# Designing a minibinder against a Priestia koreensis DUF1878 protein

The target is a DUF1878 domain-containing protein from Priestia koreensis, possibly a single domain of it. The site spans two helical stretches and the loop between them, with hydrophobic side chains bordered by charged ones.

Target sequence: MEPLEARVRRLEYYIELALDANGVHKKPFFEMVIQHELEKEEVAAIYKLCEEVYERYVQQKKEGLVNYMPLLTHFVGMLNIKLPPHQTIQALWEQGMYTDLMKELFMLSSQVRG

Starting minibinder, 84 residues: MSKEEEEKIIEEIKEKLRSLVERVREVKPSDKDEIKKSFKELERLLVEVFRLDFSKISEEEQKELRELLKEMFIAFREKRKEMQ

Folding the sequences together gives this model.
């Protein structure tokens, strides 16, 4: 059971997300952050993972390599256990975060699921 | 969703936020059950905020929502200090 003070601190973080949110579209990744009870540090780790995968994506694309399945496998394997990978990829794409990468990963993830 | 439906949703969210701000300010730090109920309500309201299509909401409505969120942040921060 989460200590009450820690839960208040987490909720303060969620209010900050809402205050700092920009743009005119829906924020499905931030919905998942709340729904899966992610803490600020966990969200920061997700962003770090996305940046690492994005760097590999950019380098791979620059070299003309088109098989992105290893990037999907790495993302899924390292993603916070609280989050479902396919839905997280979709939410990041829809919220406009890492969009070129997340589009590729979403298409691949859809093939594996189906 | 129509602009009229979205405006109705944001008005409901704002009304609930105003009510919640007052309840958080008034709740005793020893009343753990009421504090927990306030947390659940805030989480639900914030999800609803993230679902809003701000392209269908006026700049003034958006500004009012941000002001209420600032009040909520202050109320929660003050409550956390009272609990320490």
């Amino acid at each position: 059971m989460e200590p009450l003070e820690a839960r208040v601190r987490r909720l303060e973080y969620y209010i900050e997300l809402a205050l700092d949110a920009n743009g005119v579209h829906k924020k499905p990744f931030f919905e998942m952050v709340i729904q899966h009870e992610l803490e600020k540090e966990e969200v920061a780790a997700i962003y770090k993972l996305c940046e690492e995968v994005y760097e590999r994506y950019v380098q791979q694309k620059k070299e003309g390599l088109v098989n992105y399945m290893p990037l999907l496998t790495h993302f899924v394997g390292m993603l916070n256990i609280k989050l479902p990978p396919h839905q997280t990829i979709q939410a990041l794409w829809e919220q406009g975060m890492y969009t070129d990468l997340m589009k590729e990963l979403f298409m691949l993830s859809s093939q594996v699921r189906g | 969703m129509s602009k009229e439906e979205e405006e109705k949703i944001i008005e409901e969210i704002k009304e609930k936020l105003r009510s919640l701000v007052e309840r958080v300010r008034e709740v005793k730090p020893s009343d753990k059950d009421e504090i927990k109920k306030s947390f659940k309500e805030l989480e639900r309201l914030l999800v609803e905020v993230f679902r809003l299509d701000f392209s269908k909401i006026s700049e003034e409505e958006q500004k009012e929502l941000r002001e209420l969120l600032k009040e909520m942040f202050i109320a929660f921060r003050e409550k956390r200090k009272e609990m320490q």

None of these binders has been made or assayed, so every structure and binding effect is a prediction. Each trial alters the template, meaning the best design so far. Residues belong to the binder unless marked as the target's.

## Trial 1: L42M/L69W

L42 in helix 2 rests on target I15, and L69 in helix 3 on target A18 and L19. The variant scores far below the template. No reliable complex emerges; tryptophan may be too bulky here, though the two substitutions cannot be separated.

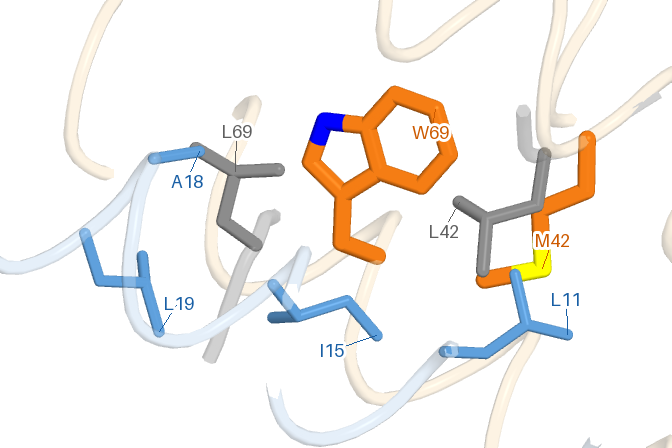
L42M and L69W near target I15, A18 and L19, with old side chains gray, new ones orange and target residues blue. Here and below, any dashes link polar atoms that lie close in one sampled model; the text follows the consensus of the predictions, so the two can differ.

## Trial 2: E43F/L52W

E43 in helix 2 forms salt bridges with target R7 and R10, while loop residue L52 grazes target H25 and K26. A large loss is predicted. F43 lies against target L11, Y14 and I34, and W52 gains little contact. The new packing may not repay the lost charge pairs.

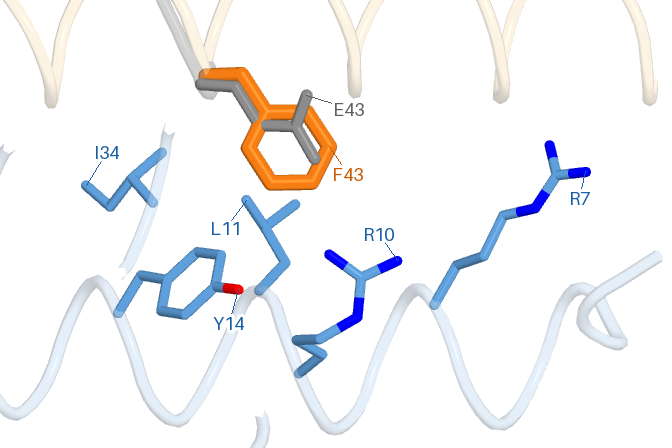
E43F with target R7, R10, L11, Y14 and I34.

## Trial 3: L42R/L46F

Both leucines touch target I15, and L46 also reaches target Y14 and I34. The change is computed to be strongly unfavorable, with no dependable placement of the binder. Charge and extra bulk probably suit this hydrophobic patch poorly.

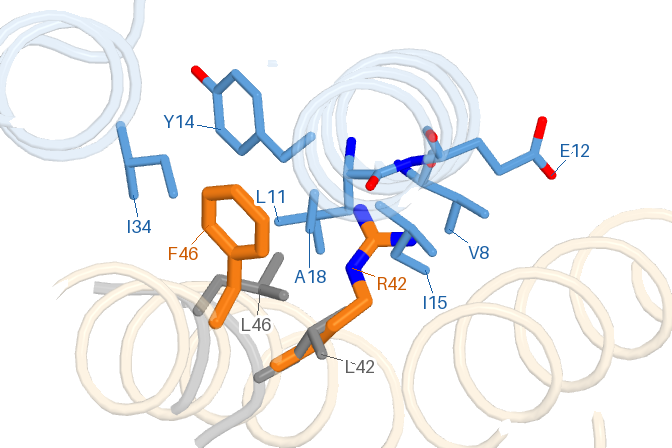
L42R and L46F overlaid on the template's pose, near target Y14, I15 and I34.

## Trial 4: E43R/M72D

E43 pairs with target R7 and R10, and M72 in helix 3 covers target I15. This design scores well below the template. R43 pairs with target E37 instead, and D72 finds no lasting partner. Uncovering target I15 may contribute, as may the charge reversal.

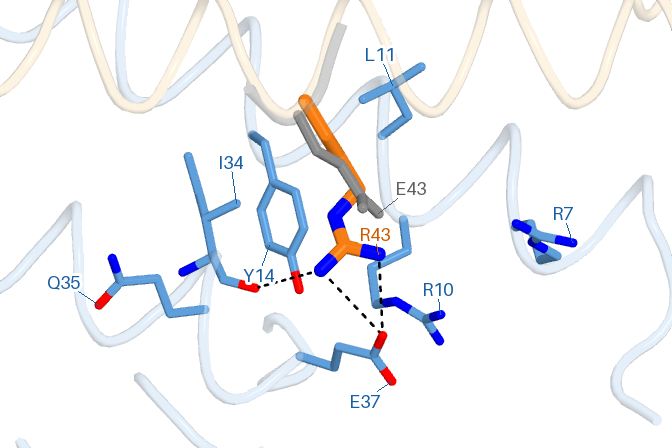
E43R among target R7, R10, I34 and E37.

## Trial 5: L42I/F50I

L42 meets target I15, while F50, late in helix 2, nestles among target L17, A18, K27, F30, E31 and I34. The result is a predicted loss. I42 has no stable contact, and I50 loses target L17, E31 and a backbone hydrogen bond to target K27. Beta-branched side chains may fit these helical positions poorly.

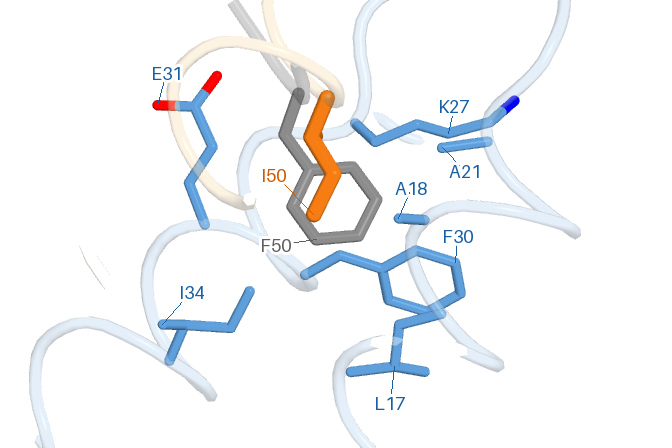
F50I with target L17, A18, K27, F30 and I34.

## Trial 6: F50D/K70L/R80H

F50 sits against target F30 and its neighbors; in helix 3, K70 touches target L19 and R80 pairs with target E12. Together the substitutions are computed to be very unfavorable. The binding mode becomes uncertain, perhaps because burying aspartate among hydrophobic residues is costly.

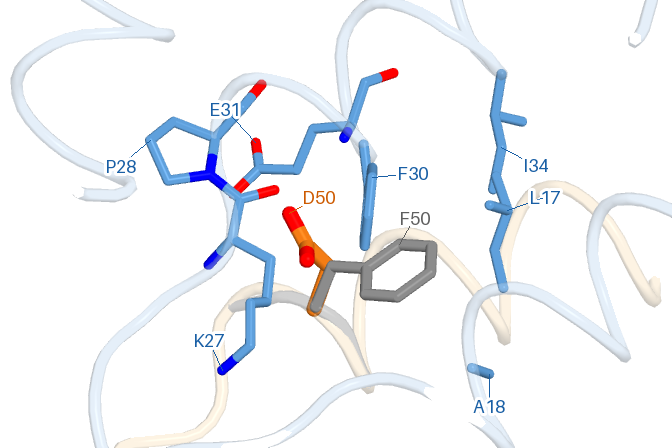
F50D overlaid on the template's pose, near target L17, A18 and F30.

## Trial 7: L42Y/F54M

L42 contacts target I15, and loop residue F54 leans on target V24. The predicted loss is large. M54 keeps its contact, but Y42 shifts to target L11, and E43 loses target R10 and L11. The tyrosine may crowd its neighbor.

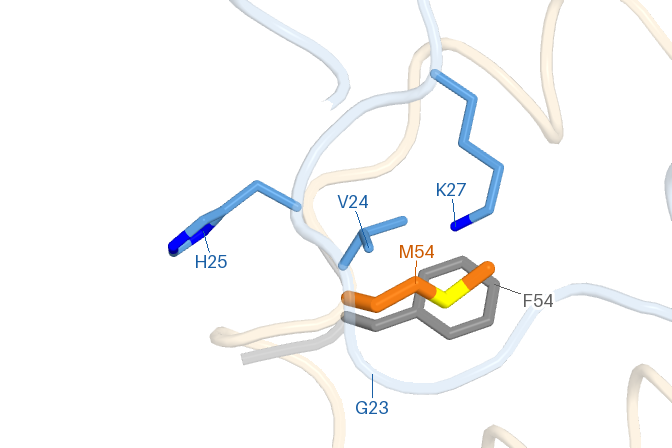
F54M beside target G23, V24 and H25.

## Trial 8: R51Y/S55V

R51 in helix 2 forms a salt bridge with target E31, and the backbone of loop residue S55 bonds to target V24. The pair scores below the template. V55 preserves its contacts, while Y51 touches target E31 without the charge pairing, a plausible source of the cost.

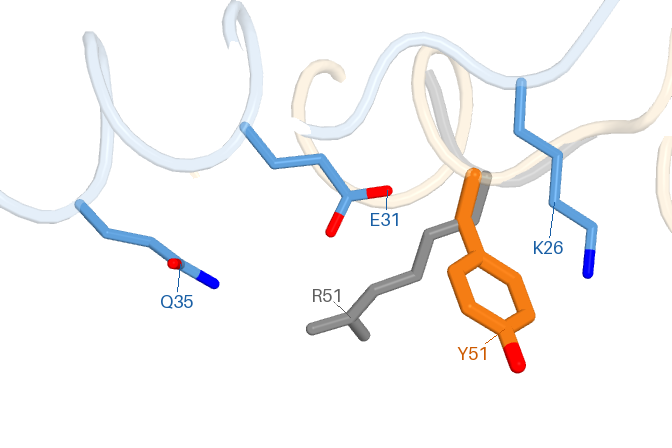
R51Y with target K26, E31 and Q35.

## Trial 9: K32E/E43I/Q84E

K32 in helix 2 touches target L4, E43 bridges target R7 and R10, and terminal Q84 hydrogen-bonds to target E5. The variant scores level with the template, which stays. I43 lies on target L11, Y14 and I34, and E84 sits near the like charge of target E5. The salt bridges at 43 appear replaceable, at least in this combination.

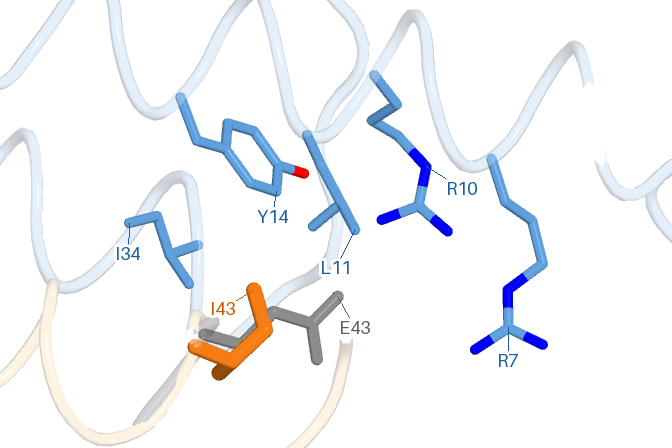
E43I with target R7, R10, L11, Y14 and I34.

## Trial 10: L69I/R80D

L69 rests on target A18 and L19, and R80 on target E5, V8 and E12. These substitutions bring a large predicted loss and no trustworthy complex. Repulsion between D80 and the target's glutamates is one possible cause.

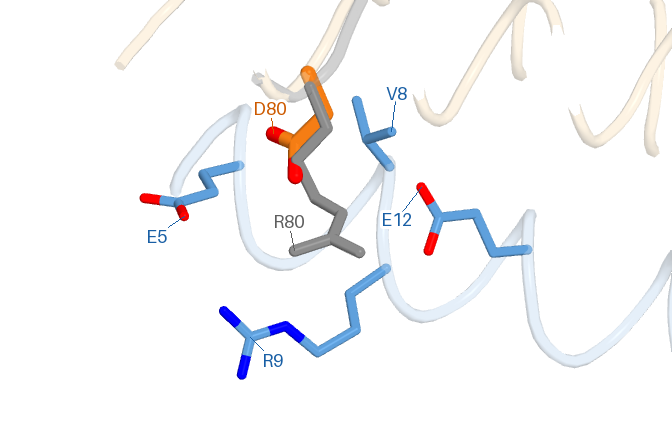
R80D overlaid on the template's pose, near target E5, V8 and E12.

## Trial 11: D53L/M83L

Loop residue D53 only brushes target V24, while M83 ends helix 3 against target L4 and V8. The variant is computed to be highly unfavorable. It cannot be placed reliably, and the original contacts do not explain why.

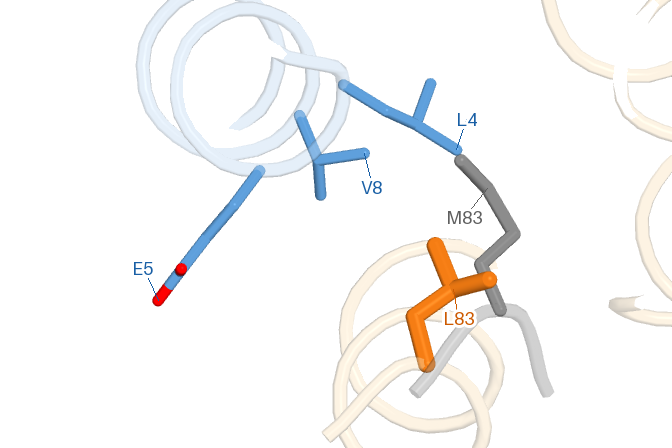
M83L beside target L4, E5 and V8.

## Trial 12: E43W/M83R

E43 engages target R7 and R10, and M83 covers target L4 and V8. The design scores far below the template. W43 meets target L11, Y14 and I34, and R83 loses target V8. Isoleucine reaches the same three residues without an overall predicted loss, so aromatic bulk or R83 may be responsible.

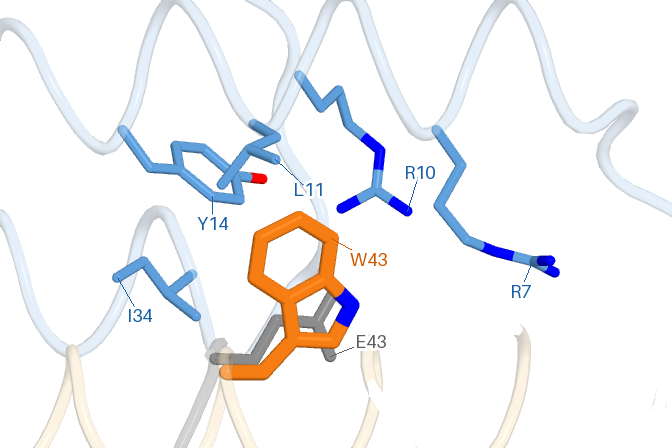
E43W with target R7, R10, L11, Y14 and I34.

## Trial 13: E43D/L52E/L69Y

E43 pairs with target R7 and R10, L52 skims target H25 and K26, and L69 touches target A18 and L19. A large predicted loss follows, leaving the pose unresolved. Aspartate may be too short to reach the arginines, or tyrosine too large for its space.

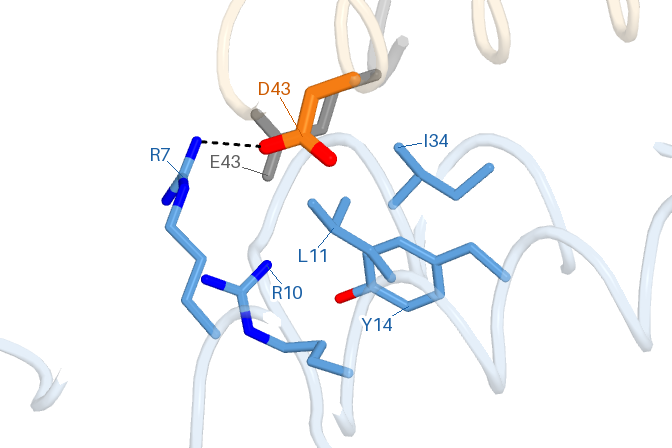
E43D with target R7, R10 and L11.

## Trial 14: K36S/F73K

K36 in helix 2 lies on target L4, and F73 in helix 3 on target E12, I15 and E16. The pair is computed to be favorable and enters the template. S36 hydrogen-bonds to target R7, and K73 forms a salt bridge with target E16. Lysine probably suits this acidic edge better than an aromatic ring, though either substitution could supply the gain.

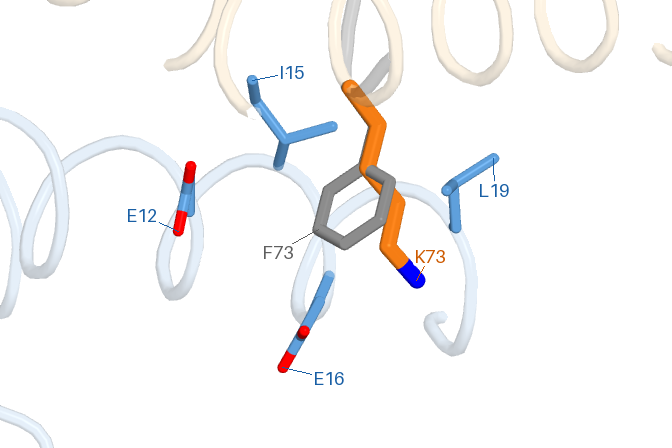
F73K with target E12, I15, E16 and L19.

## Trial 15: K40D/V47L/F54N

In helix 2, K40 hardly reaches target R7 and V47 touches target I34; F54 now only skirts target G23 and V24. The variant scores above the template, and all three substitutions carry forward. D40 pairs with target R7, L47 adds target E31, and N54 hydrogen-bonds to the backbone of target V24 and H25. Matched charge, longer reach and polar loop contacts may each help.

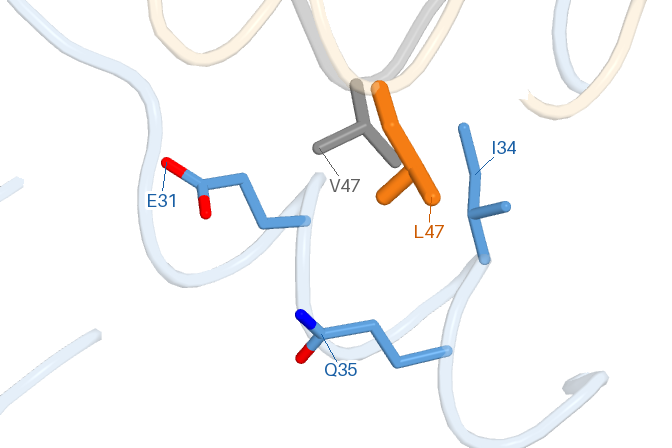
V47L beside target E31, I34 and Q35.

## Trial 16: F50A/L69G

F50 contacts target L17, A18, K27, F30 and I34, and L69 covers target A18 and L19. Shrinking both gives a predicted gain and a new template. A50 touches just target E31 and G69 makes almost no contact, while L46 regains target I15 and E43 adds target Y14. Removing bulk may let helix 2 settle more comfortably.

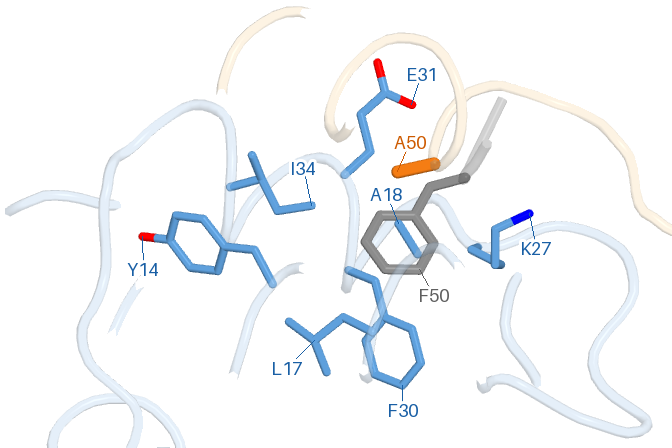
F50A with target A18, K27, F30, E31 and I34.

## Trial 17: L42R/E43D/L52E

L42 now grazes target L11, E43 still bridges target R7 and R10, and the L52 backbone bonds to target K27. The combination is computed to be strongly unfavorable and yields no convincing pose. A charge beside the hydrophobic patch or a shortened acid at 43 could be to blame.

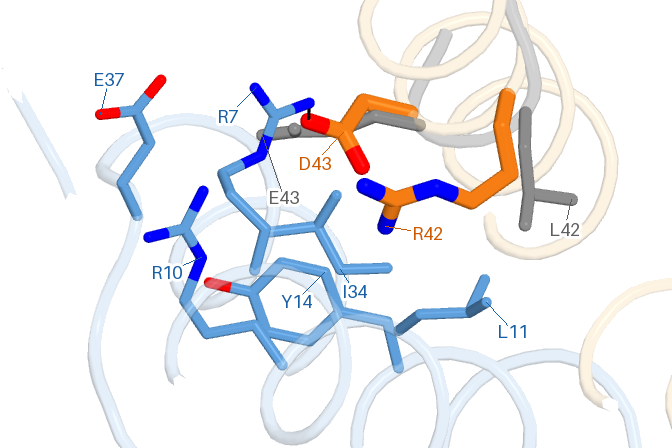
L42R and E43D near target R7, R10, L11 and Y14.

## Trial 18: N54V/G69Y

N54 hydrogen-bonds to target V24, H25 and K27, while G69 scarcely meets target I15 and L19. The predicted loss is large. V54 touches the target's loop without those bonds, and Y69 takes up target A18 and L19 as L46 loses them. Both the missing bonds and displacement of L46 may matter.

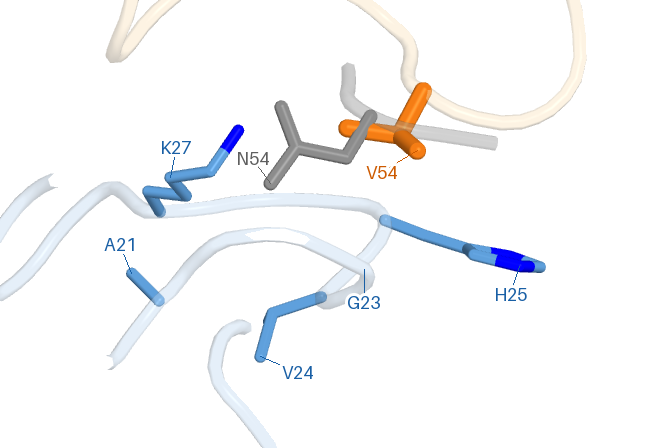
N54V with target G23, V24, H25 and K27.

## Trial 19: L47I/R80V

L47 lies against target E31, I34 and Q35, and R80 pairs with target E5 and E12. Predicted binding is essentially unchanged, so the template stays. I47 loses target E31, V80 contacts target L4 and V8, and R77 picks up a salt bridge with target E5, which may compensate.

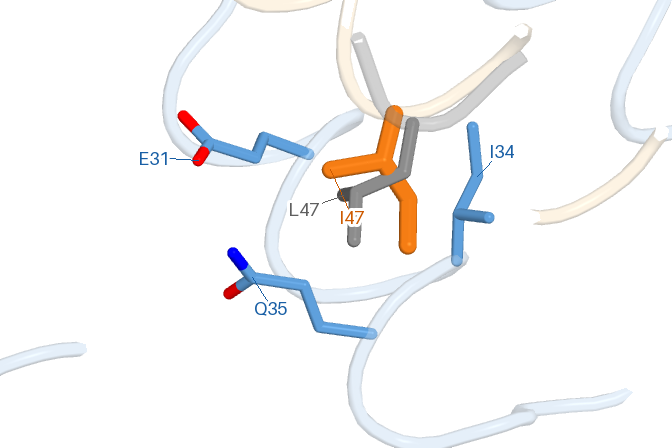
L47I beside target E31, I34 and Q35.

## The final design

The best design comes from trial 16 and carries K36S/K40D/V47L/F50A/F54N/L69G/F73K. It scores far above the start, with a confidently predicted interface.

Final sequence: MSKEEEEKIIEEIKEKLRSLVERVREVKPSDKDEISKSFDELERLLLEVARLDNSKISEEEQKELRELGKEMKIAFREKRKEMQ

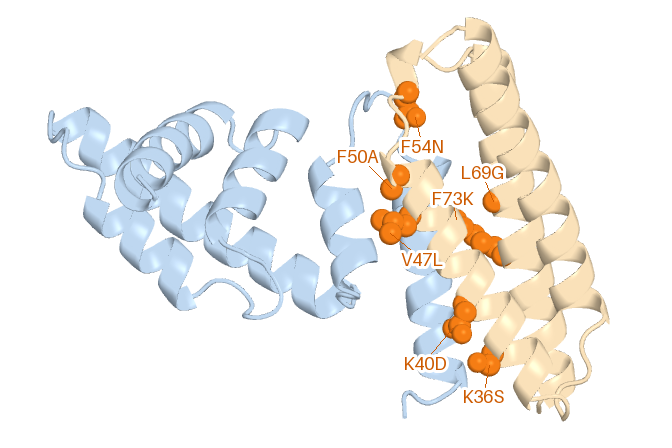
The final complex, with the target pale blue, the binder pale orange and side chains that differ from the start as orange spheres.

## What this target wants from a binder

The predictions favor a hydrophobic center with complementary charges around it. F39, L46, V49, M72, F76 and M83 cover the target's strip of L4, V8, L11, I15, A18 and L19, while L47 reaches target I34. Acidic D40 and E43 face the target's R7 and R10 region. Basic R51, K73 and R80 meet target E31, E16/D20 and E5/E12 respectively, although isoleucine at 43 and valine at 80 are tolerated in the combinations tried. A hydrogen-bonding asparagine at 54 suits the target's loop, and small residues at 50 and 69 are favored together.

The predictions disfavor variants with aromatics at 43 or 69, aspartate at 43, 50, 72 or 80, or any of the tried replacements for L42. Every trial combines substitutions, so these preferences for individual positions remain inferences.